# Side-chain replacements in a minibinder against phosphoribosyl-AMP cyclohydrolase

The target was phosphoribosyl-AMP cyclohydrolase: MTHPDPVPSDLVFNDDGLLPAIIQDDESGEVLMLAWMDREAIRRTLTSGRVTFWSRSRREYWRKGDTSGHRQYVRSVAMDCDGDTLLVRVVQLGAACHTGTRSCFTGRDIPALVGDPDRAGE

The starting minibinder was: SNLSPETRARLRAEFEEGFPEYLEAFVEQFERKHGRPPTPAEFARVRADARSTLTRNMSNDPLMYEFLFQ

Folding the sequences together gives this model.
């Protein structure tokens, strides 16, 4: 077919033909997960209503929630200023993480120094 | 060009398979945000939003565009 390609031509993929996609909860703004997409995963994400990823370890496409029912439905897709990262806003049904949390980052804090005025100027 | 009846039926089935799931997810989003189910008027708006969103996404496919808008 000679139909126009919905994937933007100015996207920048890494040497493995991938770019990262940040998945953000449309309503809360919470970052839910990060995963990888090749050009075909992006095309499927743009045309199916479901977010499609490329699994680097399994070397296959996958859609979040096909087994668990905790699916991610595309609200919008944007590229960053350099075109090498996507932001996919989603309406998520259930949990993004295999551990049962809506975000894969829940409960995984690493201690860090946060805005300590007593360290300013040292 | 006109879509064949077989192609039109396939595209309709694809859209109709996806929409109930979209609607369920958008209603759940409303309930999480508001702590209650939508009223009938709110549900109508949620349904329209879900339909509009799915339509926009699926219309990136040229054949689906033709089905949805022709």
């Amino acid at each position: 077919m000679t139909h126009p390609d919905p994937v933007p031509s100015d996207l920048v993929f890494n040497d493995d033909g991938l770019l990262p996609a940040i998945i953000q909860d449309d309503e809360s703004g919470e970052v839910l997960m990060l995963a990888w997409m090749d050009r075909e995963a992006i095309r499927r994400t743009l045309t199916s209503g479901r977010v499609t990823f490329w699994s680097r370890s399994r070397r296959e496409y996958w859609r979040k929630g096909d087994t668990s029912g905790h699916r991610q439905y595309v609200r919008s897709v944007a590229m960053d200023c350099d075109g090498d990262t996507l932001l996919v806003r989603v309406v998520q049904l259930g949990a993004a993480c295999h551990t049962g949390t809506r975000s894969c980052f829940t409960g995984r804090d690493i201690p860090a120094l946060v805005g300590d005025p007593d360290r300013a100027g040292e | 060009s006109n879509l064949s009846p077989e192609t039109r039926a396939r595209l309709r089935a694809e859209f109709e398979e996806g929409f109930p799931e979209y609607l369920e997810a958008f209603v759940e989003q409303f309930e999480r945000k508001h702590g209650r189910p939508p009223t009938p008027a709110e549900f109508a708006r949620v349904r329209a939003d879900a339909r509009s969103t799915l339509t926009r996404n699926m219309s990136n496919d040229p054949l689906m565009y033709e089905f949805l808008f022709q």

All the structures and binding outcomes here were computed, and none was measured.

## Binder helix 1 and the target's strands

The first variant was G18->A, at a helix 1 glycine with no lasting target contact. In silico, its affinity improved over the starting sequence. The alanine made no lasting contact either, so the likely benefit was a steadier helix, as alanine favors helical geometry much more than glycine does. This variant became the parent sequence, the base for further replacements.

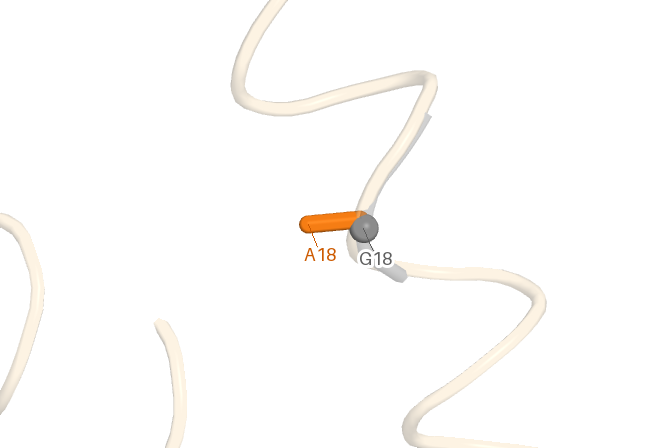
G18->A, with the old residue gray and the new one orange; target residues, blue in close-ups, are too distant to appear here. Throughout, dashed lines are the polar contacts of just the one model drawn; some don't hold up in repeat predictions, and the text doesn't count them.

E28->H changed a glutamate that rested against target L93. The binder with this replacement was predicted to outbind the parent sequence. Histidine kept the same partner, and its ring may suit a leucine better than a charged carboxylate does. H28 was carried forward.

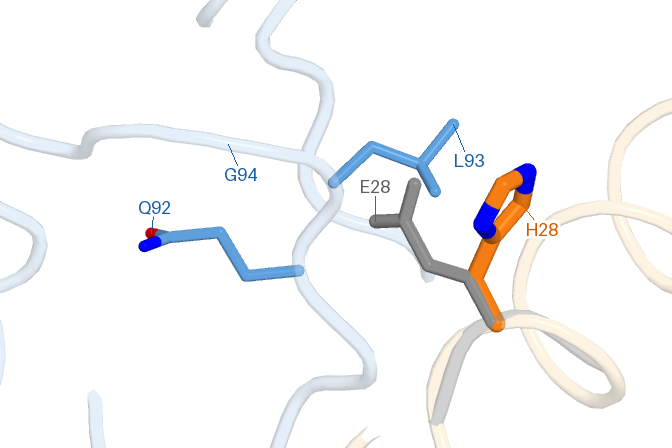
E28->H beside target Q92, L93 and G94.

E6->A removed a glutamate early in helix 1 that did not engage the target. The computed call was that binding was flat. Alanine stayed out of the interface too, which probably explains the indifference, and E6 was retained.

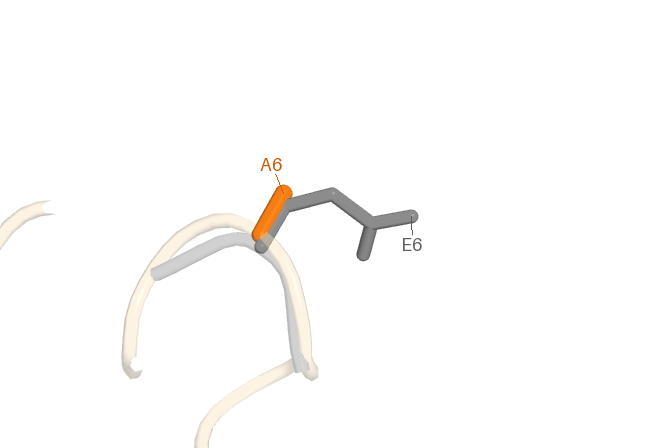
E6->A, with no target residue near enough to show.

Y22->W replaced a tyrosine that lay against target G49 and Y73 and hydrogen-bonded to the backbone of G49 and V74. Bearing tryptophan, the binder was predicted to bind far less strongly than the parent sequence. It could not be placed reliably on the target. The bulkier indole lacks tyrosine's hydroxyl and presumably could not reproduce those hydrogen bonds. Y22 stayed.

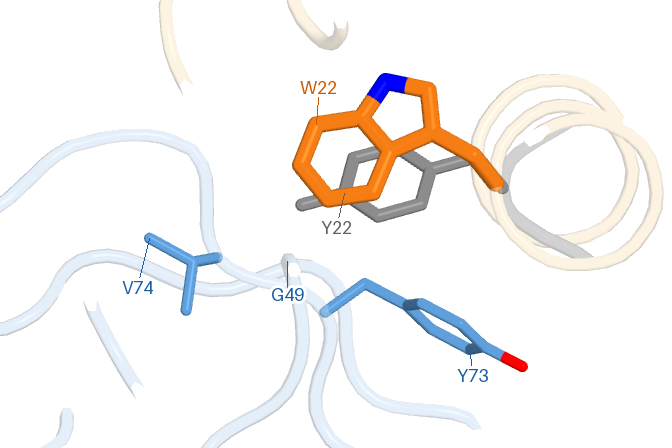
Y22->W with target G49, Y73 and V74.

E21->Q neutralized a glutamate that formed a salt bridge with target R71 and both touched and hydrogen-bonded to target Y73. Modelled affinity declined relative to the parent sequence. Glutamine preserved the Y73 contacts but offered R71 only a hydrogen bond, suggesting that the charge itself mattered. E21 was kept.

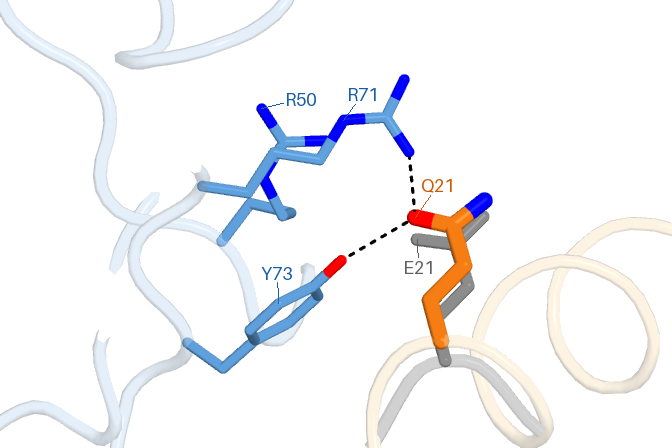
E21->Q near target R50, R71 and Y73.

## The binder loop beside target T47

D61->H altered the loop between binder helices 2 and 3, where aspartate leaned on target T47. The binder with histidine was predicted to underperform the parent sequence by a wide margin, and was dropped. H61 still touched T47, but binder N57 lost its hydrogen bonds to the target backbone at T45, L46 and S48. Instead, N57 met target V74, and binder R56 bonded to the backbone of target R75. The ring may have nudged the end of helix 2 into a poorer arrangement.

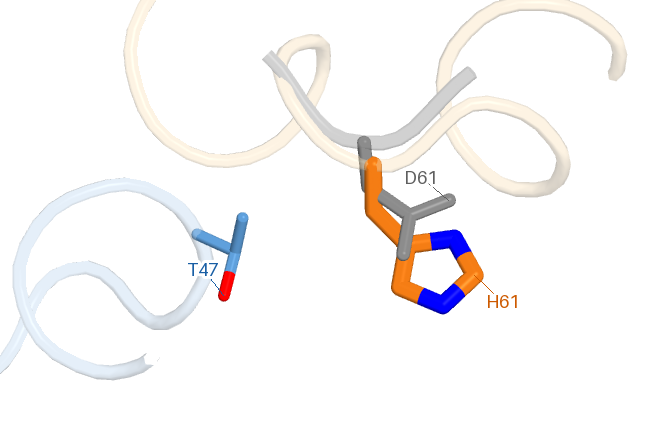
D61->H next to target T47.

## Helix 1 around target V91

Q29->N shortened a glutamine that hydrogen-bonded to target D26 and lay against target E27 and V91. The prediction put binding sharply down from the parent sequence. Of those partners, asparagine kept only V91, probably for lack of reach. Elsewhere, binder Y22 lost its bond to the target's G49 backbone, while binder M58 gained contact with target S48. The replacement was discarded.

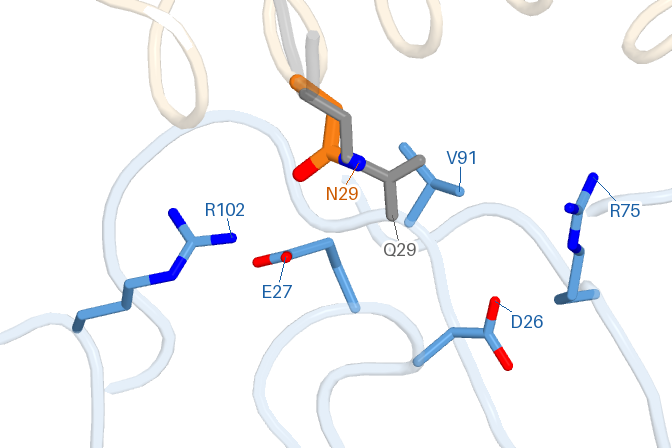
Q29->N among target D26, E27, R75, V91 and R102.

F26->H exchanged a phenylalanine that sat against target R75 and V91. With histidine there, the binder was expected to bind much less strongly than the parent sequence. No dependable bound structure emerged. A smaller, polar ring is plausibly a poor cover for valine and the aliphatic stem of arginine. F26 remained.

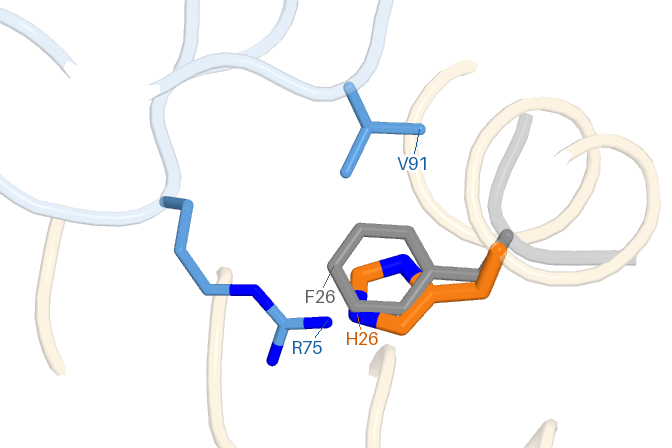
F26->H laid onto the parent sequence's pose, with target R75 and V91.

Q29->R put a positive charge in place of the glutamine contacting target D26, E27 and V91. In silico, affinity fell far below that of the parent sequence, and the binding geometry was uncertain. Despite the acidic neighbors, arginine may have been too long to fit as glutamine did. It was not adopted.

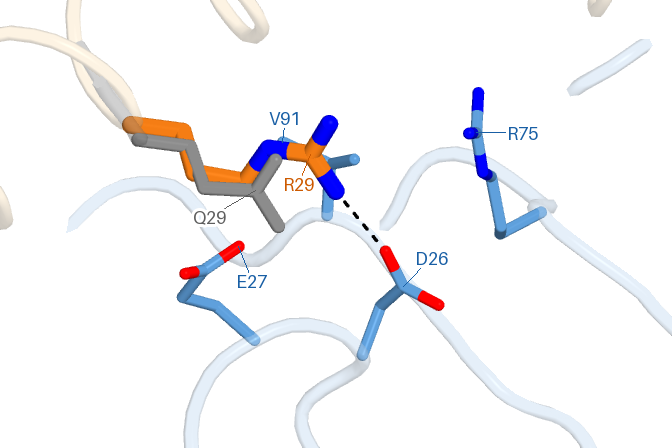
Q29->R with target D26, E27, R75 and V91.

A25->F enlarged an alanine that touched target Y73 and L93. The binder with phenylalanine badly underperformed the parent sequence in the prediction and had no well-defined placement. Most likely a methyl group let helix 1 approach closely where a phenyl ring had no room. A25 was retained.

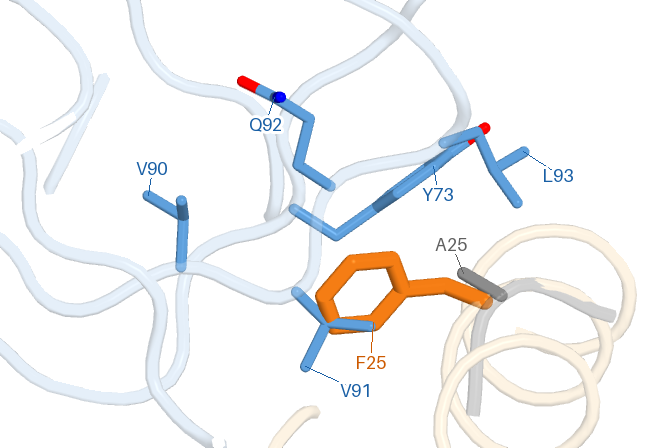
A25->F superimposed on the parent sequence's pose, with target Y73, V90, V91, Q92 and L93.

## The end of helix 2 and the contact with target D26

S59->A removed a hydroxyl late in helix 2, where serine had no consistent target partner. The computed verdict was that binding was level with the parent sequence. Alanine found no partner either, so the hydroxyl seemed dispensable, but the parent sequence kept S59.

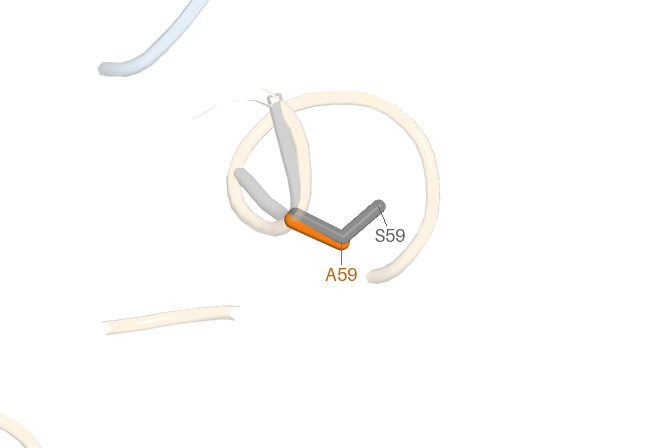
S59->A, with no target residue within drawing range.

Q29->E swapped the amide bonded to target D26, and adjoining E27 and V91, for a similarly sized carboxylate. Carrying it, the binder was predicted to bind far more weakly than the parent sequence. There was no trustworthy complex to inspect, but charged glutamate cannot donate a side-chain hydrogen bond and was probably repelled by the target's acidic loop. Q29 stayed.

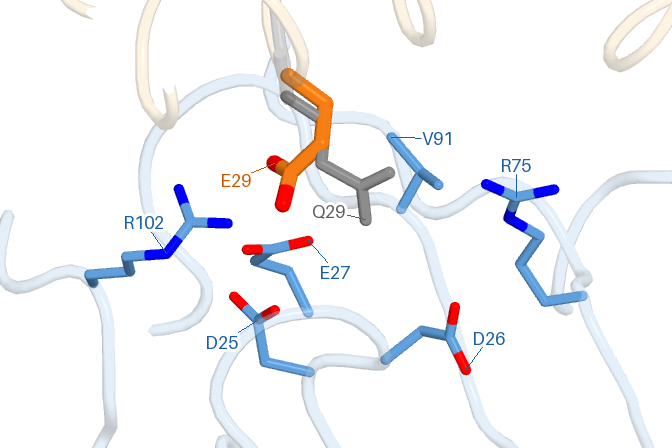
Q29->E amid target D25, D26, E27, R75, V91 and R102.

## Around the contact face and into helix 3

P20->A replaced a proline within helix 1 that had no persistent contact with the target. Computed affinity improved over the parent sequence. Alanine also stayed clear of the target, so its contacts did not explain the gain. Proline interrupts helical hydrogen bonding, and removing it may have steadied the segment carrying binder E21 and Y22. A20 joined the parent sequence.

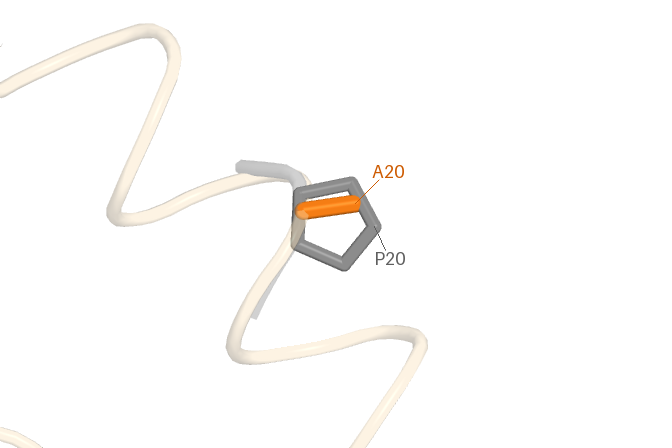
P20->A, with no target residue close enough to draw.

L63->E put a charge on helix 3, at a leucine lacking any regular target contact. The resulting binder was predicted to match the parent sequence. Glutamate did not engage the target either, suggesting a tolerant position. L63 was left in place.

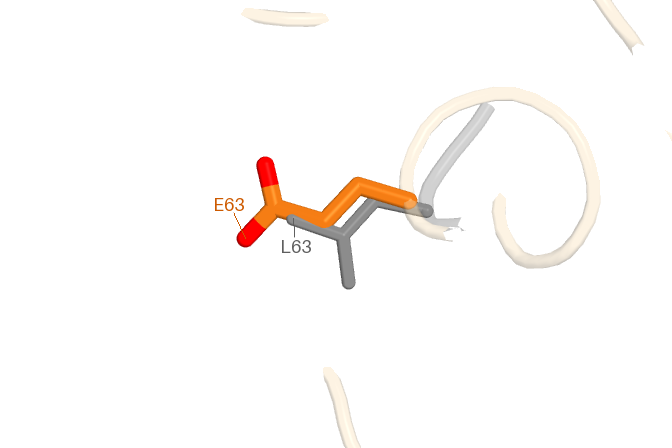
L63->E, with no target residue in close range.

E6->A was tried again, now on the parent sequence containing A20, where the glutamate still had no target partner. The modelled call was flat binding. Alanine again formed no stable contact, as would be expected away from the interface, and was not carried forward.

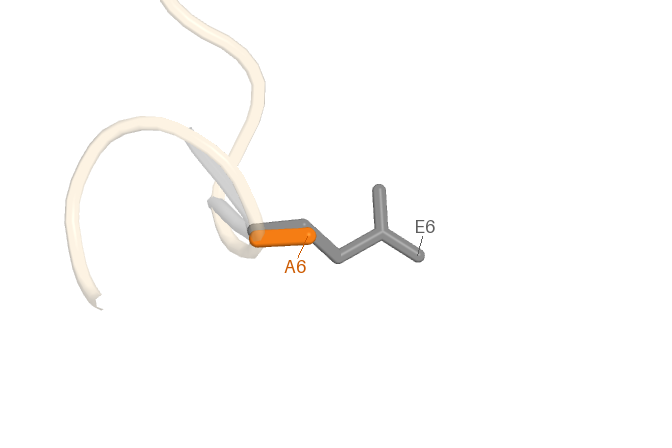
E6->A, with the target too far away to be drawn.

## The target's N-terminus and loops

P62->E changed the proline at the start of helix 3, which rested on target H3. Bearing glutamate, the binder was predicted to bind much less strongly than the parent sequence, and its position on the target was unresolved. Proline may both supply a surface for the histidine and fix the turn into the helix. P62 was kept.

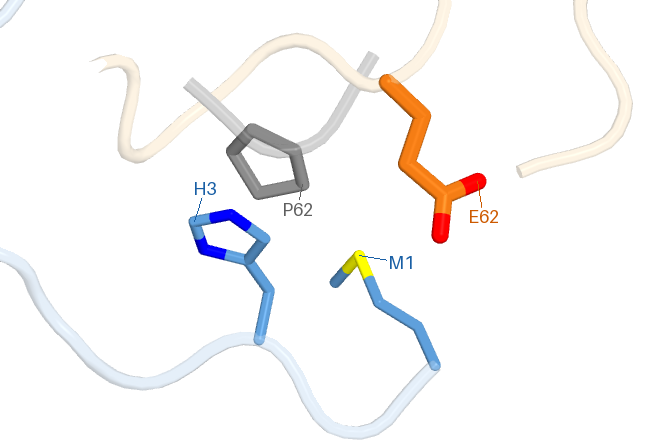
P62->E overlaid on the parent sequence's pose, with target M1 and H3.

Q29->Y introduced an aromatic ring where glutamine met target D26, E27 and V91. In silico, affinity dropped steeply relative to the parent sequence, with no reliable bound arrangement. Together with the asparagine, arginine and glutamate variants, this suggested a need for a neutral hydrogen-bond donor of glutamine's length and shape. Tyrosine was rejected.

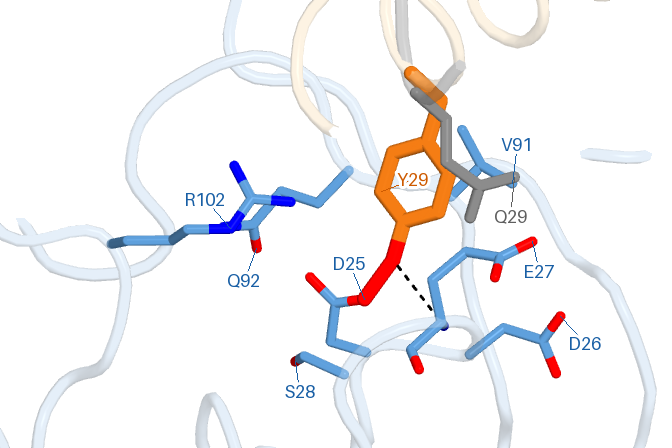
Q29->Y alongside target D25, D26, E27, S28, V91, Q92 and R102.

N60->A trimmed a helix 2 asparagine that touched target P6 and hydrogen-bonded to the backbone of target L46. The binder with alanine was predicted to underperform the parent sequence. A60 only grazed target P6, L46 and T47, so the lost hydrogen bond and looser fit were the likely costs. N60 remained.

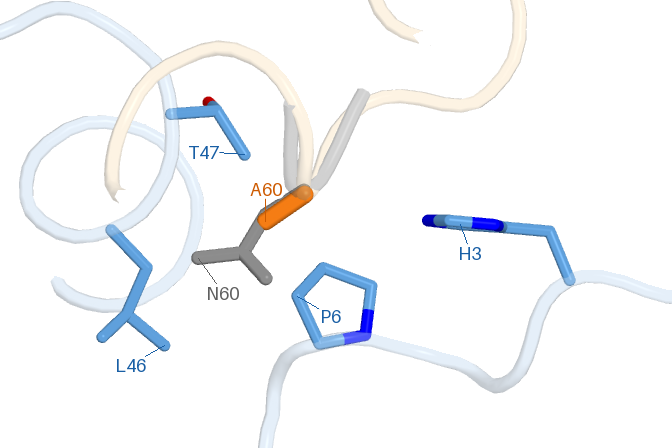
N60->A near target H3, P6, L46 and T47.

## The interface as a whole

The best design was G18->A + P20->A + E28->H: SNLSPETRARLRAEFEEAFAEYLEAFVHQFERKHGRPPTPAEFARVRADARSTLTRNMSNDPLMYEFLFQ

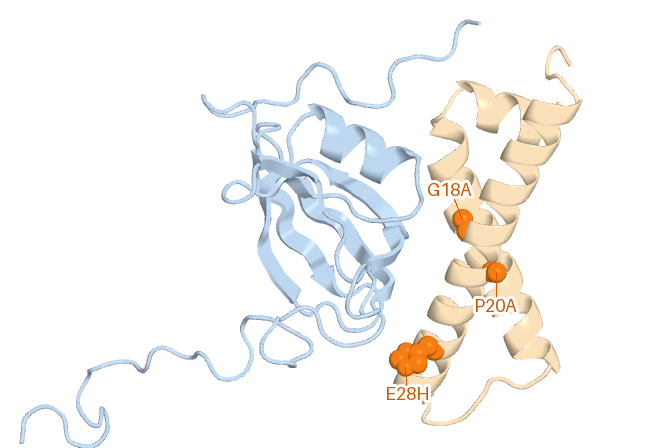
The final complex, with the target pale blue, the binder pale orange and side chains that differ from the start as orange spheres.

This design was predicted to bind far better than the starting sequence, through a confidently modelled interface.

Along binder helix 1, the predictions favored a negative charge at 21 near target R71, tyrosine at 22 to reach the target backbone, and a small residue at 25 against target Y73 and L93. They also preferred a nonpolar ring at 26, histidine over glutamate at 28, and glutamine at 29 facing target D26. At the noncontacting positions 18 and 20, they favored helix-forming alanine over glycine or proline.

Farther along the binder, the predictions favored keeping asparagine at 60, aspartate at 61 and proline at 62, against the target's N-terminal segment and its L46 and T47. Binder N57 bonded to the target backbone nearby, while binder D49 and T53 held target R75, though none of these three was tested by replacement.

The changes to avoid, by these predictions, were extra bulk at binder positions 22 and 25, a polar ring at 26, a different length or charge at 29, loss of the charge at 21, and disturbance of the turn from 60 to 62.